Student: This site on the addiction module component from Pseudomonas is mostly helical, with acidic and basic side chains set among tryptophans. How can an antibody Fv satisfy those charges while covering the rings?

Target: MKSFKNLLTRAQEHRLCALDAWHQALDNCSLRRECPDAYHEELLRQADEMDRQGIVNWEEWRDLRVEADAAYMRAVAGGDYHDVANSVTSI

Starting Fv: VH: EVQLVQSGAEVKKPGSSVKVSCKASGYTFTDYYIHWVRQAPGQGLEWIGEINPLPGSTNYNQKFKDRATLTVDKSTSTAYMELSSLRSEDTAVYYCARDLVYVKKGILFEIWGQGTLVTVSS VL: DIQMTQSPSSVSASVGDRVTITCKASQGIDNELAWYQQKPGKSPKLLIYAANNLQSGVPSRFSDSGSGTDFTLTISSLQPEDFATYFCQQYWSARWTFGGGTKVEIK

Modelled complex:
């Protein structure tokens, strides 16, 4: 299968699983559409938990928070700022 | 020039609330987080929380989570810190400070407001 | 949360003295530590961050050393304007914490 041994520490495995879970939450289109505030809160909660566990540093944590904030703003623009995404994609 | 200008000193009774303002000028308000830090007389600094002005998302010190509320008014480039259920140990100078959202120095408090003395006494 | 323990709480010194202030973190923070100077009635002023990155306008007599858990701020030759309180701050964790401060007083 692989020609090299995959050598991840337990901490690296925890980090990858946490980041994967966060990205799955980011891609939760149903929650984003139906309840954008809960969607935003969950992304922030997961990011803050990764900081508490020490599996991301402050820069990575801030990147996750900023991406969550941006995703939220896009979600409410789809509900409250109807033409922002359409004007960018309308060519 | 970049400035953070805070509201004036306040005297409050125990059990009441205080709302301190921090007006920003000289930069794009929504590009930078605003932090709030306090300092009791003769004591060290204590971080209260931060706010991203763009969506208004917050991150609080657990000690203050139930009593502190950070908000912004983007139209006036002003951040607010409200502290409820005041006690005498909340007597302190309250500072707002700016960090950068995406720079390598981003959480270092380079720009500070002048401070707001809040005195809580019977 | 990462506790920052600063010592001494105060030091009396004369102009020209070498002053050393220490700061200890309750866990490893690599080199993600900053030092602030605060004069009475003024807001804190950033001096140094991340192993001798002096903020613009800060004199070269200020330096820091250390990594991991043990850090020092050194003023090589104390000047009259350096009588102030000094704080360390860790920024390794998003839960920012400060040391208790060290007051540098005129002898």

Tutor: It has to match both charge and shape. All structures and binding changes here are computed, not measured. Binder residues are labelled heavy or light, and numbering is sequential along each chain.

Student: Would heavy D99->L/Y102->L/I107->V bind any differently from the starting design?

Tutor: Yes, far more weakly, the prediction says. In the starting CDR-H3, heavy D99 forms a salt bridge with target R62, heavy Y102 lies against target D63 and V66, and heavy I107 meets target W58. The variant has no reliable placement. Leucine cannot pair with arginine's charge, but no single edit can be blamed.

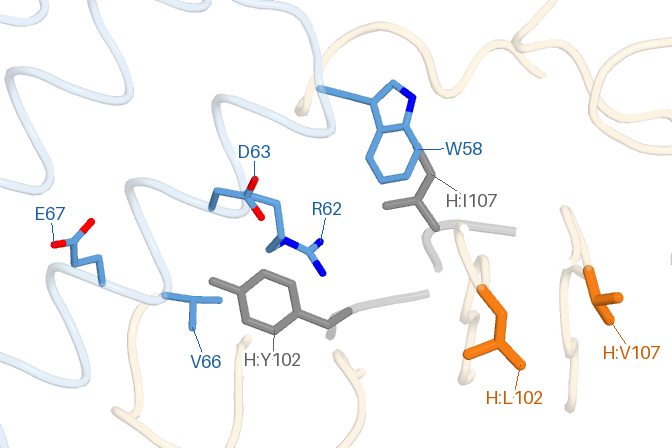
Heavy Y102->L/I107->V is overlaid on the earlier pose near target W58, D63 and V66, with old side chains gray, new ones orange and target residues blue. Here and below, any dashes link polar atoms that lie close in one sampled model; some don't hold up in repeat predictions, and the text doesn't count them.

Student: What's the verdict on heavy D99->E alone?

Tutor: Unfavourable, with much weaker predicted binding. Glutamate keeps the charge that pairs with target R62 but adds a methylene. That reach may fit poorly in these surroundings, though the pose is too uncertain to tell.

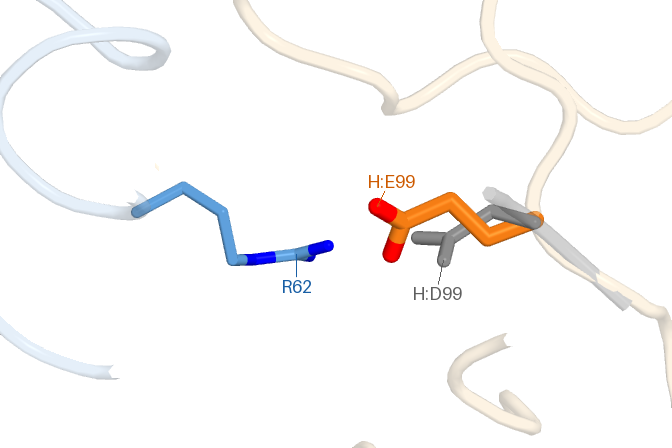
Heavy D99->E is overlaid on the earlier pose beside target R62.

Student: Could you estimate whether heavy N52->Y strengthens, weakens or preserves binding?

Tutor: Weakens it greatly, by this estimate. Heavy N52, in CDR-H2, hydrogen-bonds to target D69. A bulky phenol may struggle to replace that short amide, but there is no dependable structure to check.

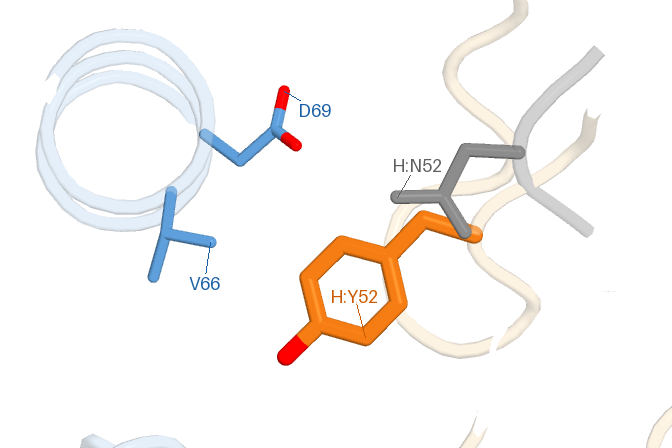
Heavy N52->Y appears with target V66 and D69.

Student: Would heavy Y33->W/heavy N52->G/light S93->T change anything?

Tutor: Yes, modelled binding is far weaker, with no settled pose. Originally heavy Y33 rests on target R62, while light S93 only grazes target D51 and W58. Glycine removes the amide that bonds to target D69, and tryptophan needs more room, but their effects cannot be separated.

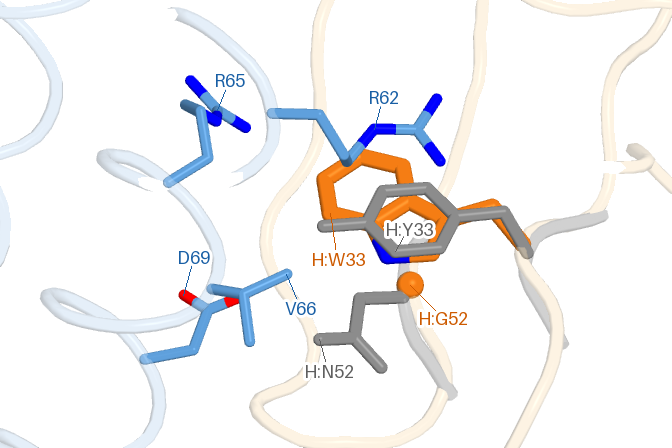
Heavy Y33->W/N52->G is overlaid on the earlier pose near target R62 and D69.

Student: What's the verdict on heavy P55->V?

Tutor: Neutral: predicted binding is about the same. Valine, like proline, offers a small nonpolar surface to target D69 and M73. Light W92 also gains contact with target G54, but the starting design remains the current lead.

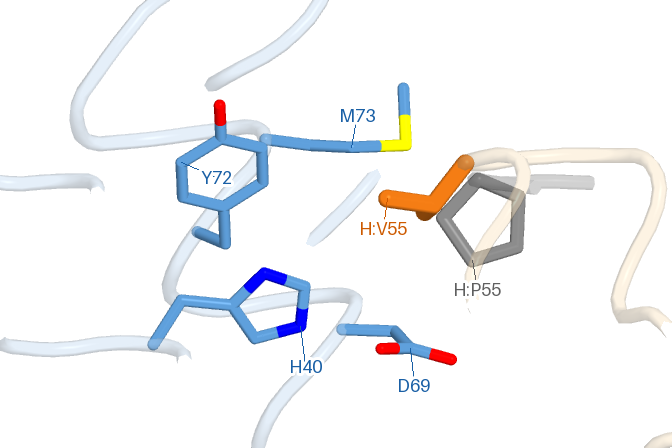
Heavy P55->V appears with target D69, Y72 and M73.

Student: What's your best estimate for heavy Y102->D?

Tutor: Much weaker binding, by this estimate. The ring lying against target D63 and V66 becomes a short acid. Lost packing and repulsion from target D63 are plausible causes, although the variant cannot be placed confidently.

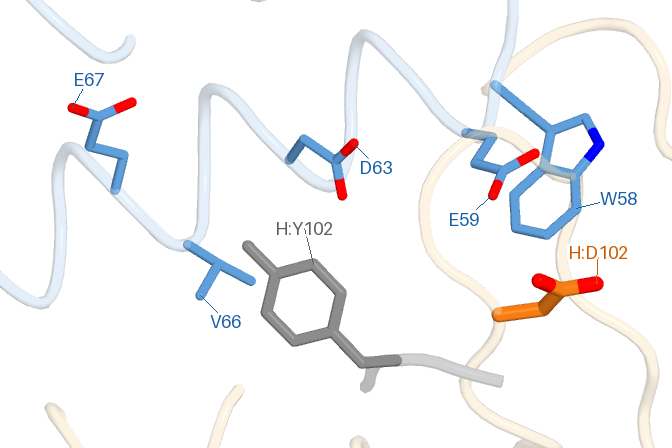
Heavy Y102->D is overlaid on the earlier pose near target D63 and V66.

Student: Would heavy N59->Y bind differently from the current lead?

Tutor: Yes, more strongly in the prediction. The asparagine contacts target W61. Tyrosine keeps that contact, reaches target D48 and hydrogen-bonds to target D51, while heavy E50 also settles against target W61. A ring tipped with a hydroxyl seems to suit this aromatic and acidic patch. This becomes the current lead.

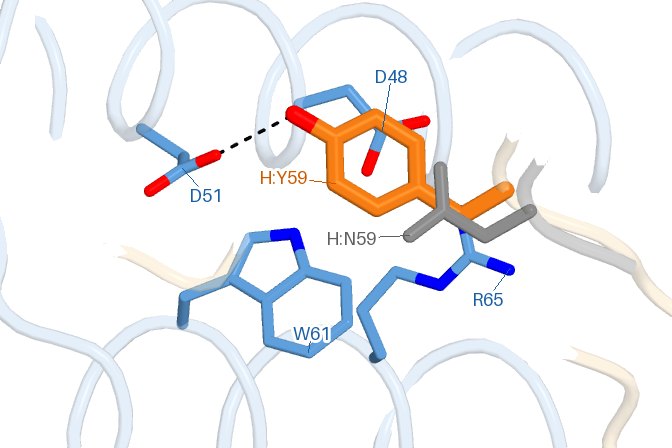
Heavy N59->Y appears with target D48, D51 and W61.

Student: What's the verdict on heavy S57->Y?

Tutor: Unfavourable, with far weaker computed binding. Serine hydrogen-bonds to target D69. Tyrosine instead bonds to target H40 and lies against it and target L44, apparently a poor exchange for the short polar link.

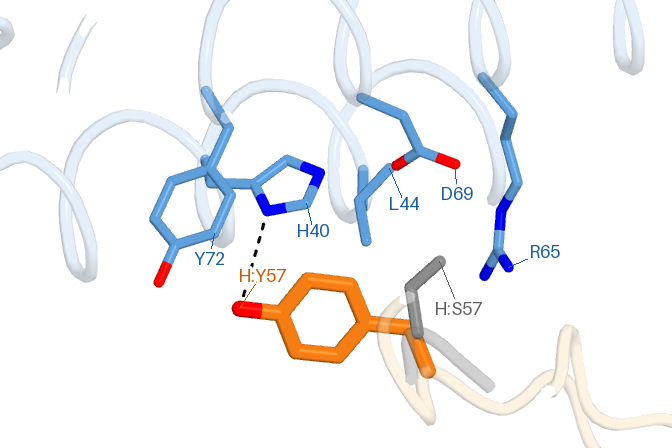
Heavy S57->Y appears with target H40, L44 and D69.

Student: Do you estimate that heavy S57->T strengthens, weakens or preserves binding?

Tutor: Weakens, by this estimate. Threonine retains the hydrogen bond to target D69 and adds packing there and on target L44, so the contacts don't explain the loss.

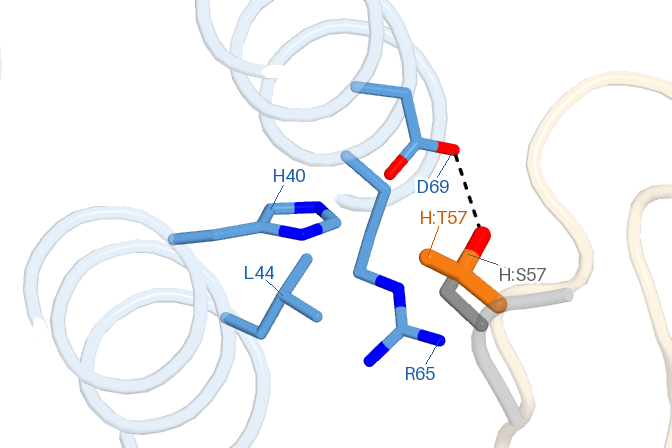
Heavy S57->T appears with target L44 and D69.

Student: Would heavy S57->F make a difference?

Tutor: Yes, binding is expected to be far weaker. Phenylalanine touches target H40, D69 and Y72 but has no hydroxyl to bond with. Target D69 also loses its hydrogen bond from heavy N52 and its contact with heavy P55, and light E32 loses its bond to target W58. The bulk seems to disturb the wider interface.

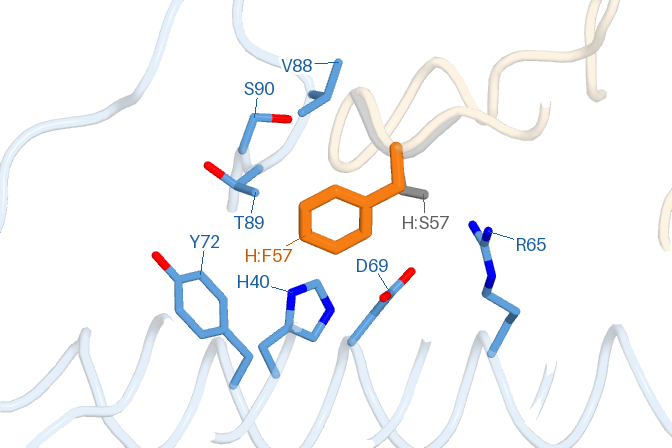
Heavy S57->F appears near target H40, D69 and Y72, with the old binder overlaid on the new pose.

Student: What's the verdict on light R95->K?

Tutor: Neutral, with predicted binding essentially unchanged. This CDR-L3 arginine forms a salt bridge with target D51, bonds to its backbone and touches target R52. Lysine merely brushes target D51, so those links may contribute less than they appear to. The current lead keeps arginine.

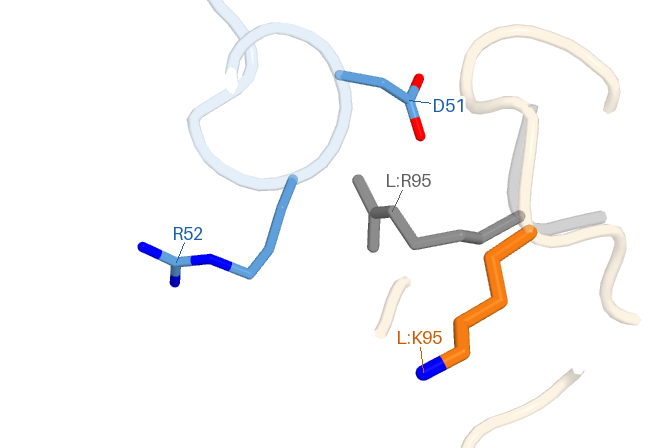
Light R95->K appears with target D51 and R52.

Student: What's your estimate for heavy P55->V/heavy D99->E/light E32->S?

Tutor: Stronger binding, by this estimate, and all three edits carry forward. Heavy V55 keeps proline's contacts with target D69 and M73, though not Y72. Heavy E99 maintains the salt bridge to target R62. Light S32 gives up glutamate's hydrogen bond to target W58 and makes no lasting contact, while heavy Y59 gains packing against target D51.

Heavy D99->E alone fares badly in the starting design, so its surroundings seem to matter. This round cannot show which edit supplies the gain.

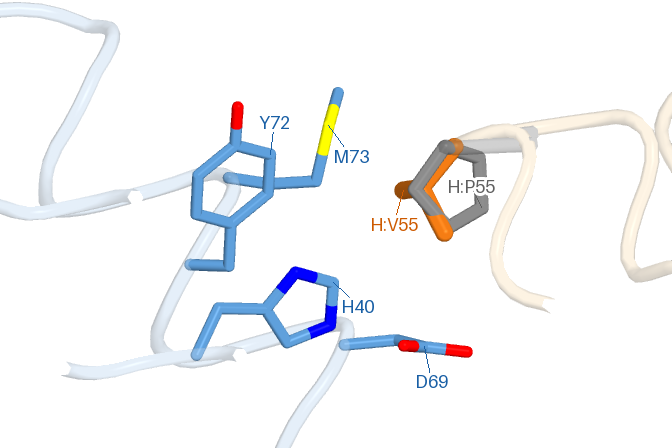
Heavy P55->V appears with target H40, D69, Y72 and M73.

Student: Would heavy S57->T/Y59->N/I107->T bind differently from the current lead?

Tutor: Yes, far more weakly, as modelled. Heavy T57 still bonds to target D69 and adds contact with target H40 and L44, and heavy T107 still meets target W58. Heavy N59 keeps target W61 but loses target D48 and D51. Against target W61, light W96 gains contact and heavy E50 loses it. Earlier rounds cast suspicion on the first two edits, but none is isolated here.

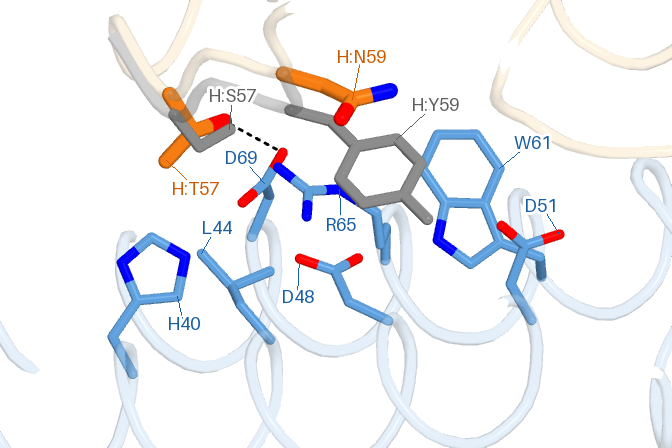
Heavy S57->T/Y59->N appears with target D48, D51, W61 and D69.

Student: What's the verdict on heavy N52->Y in the current lead?

Tutor: Neutral: computed binding holds about level, and asparagine stays. Tyrosine loses the hydrogen bond to target D69 and only skims that residue. The same edit is very costly in the starting design, so perhaps the interface now depends less on this bond.

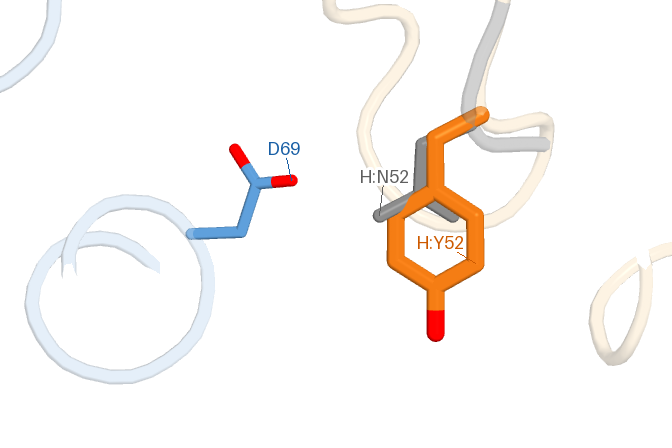
Heavy N52->Y appears beside target D69.

Student: Could you estimate what light W96->P does to binding?

Tutor: Strengthens it, by this estimate, and proline joins the current lead. By now the tryptophan only grazes target W58 and R62, and proline has no persistent target contact. New contacts arise elsewhere: heavy Y59 with target R65, heavy K104 with target E59, and light W92 with target G54. Removing an underused ring or stiffening CDR-L3 may let the loops sit better.

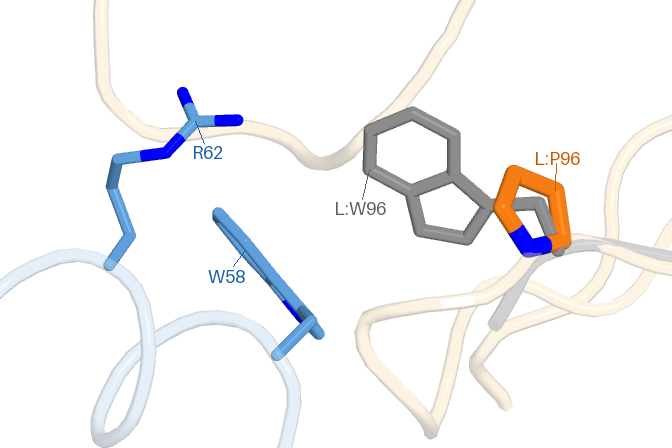
Light W96->P appears with target W58 and R62.

Student: Would heavy Y59->N alone change binding?

Tutor: Yes, it is predicted to be far weaker. The tyrosine spans target D48, D51, W61 and R65 and hydrogen-bonds to that D51. With asparagine, no trustworthy pose emerges, which suggests the ring is an anchor.

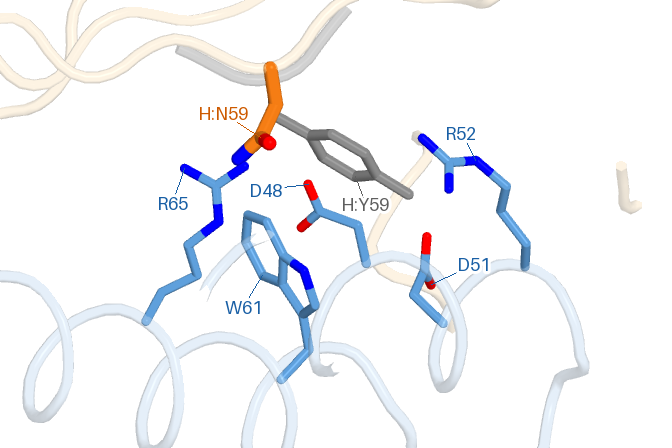
Heavy Y59->N is overlaid on the earlier pose near target D48, D51, W61 and R65.

Student: Which design comes out best overall?

Tutor: The one carrying heavy P55->V/N59->Y/D99->E and light E32->S/W96->P. It is predicted to bind far better than the start, with a confidently modelled interface.

Final Fv: VH: EVQLVQSGAEVKKPGSSVKVSCKASGYTFTDYYIHWVRQAPGQGLEWIGEINPLVGSTYYNQKFKDRATLTVDKSTSTAYMELSSLRSEDTAVYYCARELVYVKKGILFEIWGQGTLVTVSS VL: DIQMTQSPSSVSASVGDRVTITCKASQGIDNSLAWYQQKPGKSPKLLIYAANNLQSGVPSRFSDSGSGTDFTLTISSLQPEDFATYFCQQYWSARPTFGGGTKVEIK

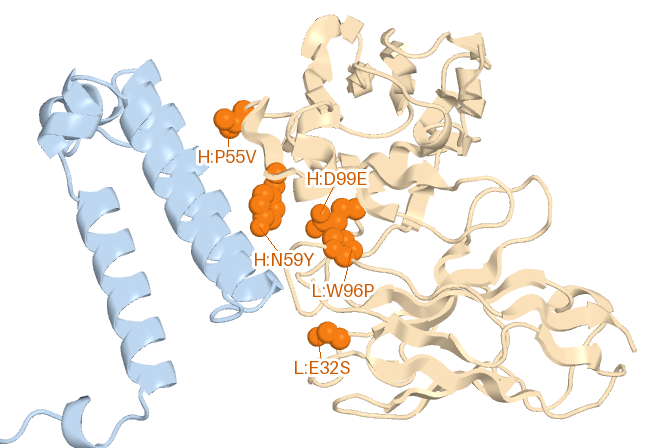
The whole final complex shows the target in pale blue and the binder in pale orange, with side chains that differ from the start as orange spheres.

Student: So what does this target want from a binder?

Tutor: The predictions most clearly favour tyrosine at heavy 59, laying a ring against target W61 and offering a hydrogen bond to target D51. At target D69 they favour small polar partners, especially serine at heavy 57, supported by heavy N52. Nonpolar heavy L54 and V55 cover nearby target M73.

Target R62 pairs with acids at heavy 50 and 99, with heavy Y33 alongside, and heavy K104 pairs with target D63. Target W58 is covered by heavy I107 and light Y91 and bonds to the backbone of light W92, while light A94 and R95 engage target D51. At light 96, proline is preferred to tryptophan in this setting.

The predictions argue against enlarging heavy 57, returning heavy 59 to asparagine, or placing aspartate at heavy 102. Edits at heavy 52 and 99 need judging in context, and extra contacts alone do not promise stronger predicted binding.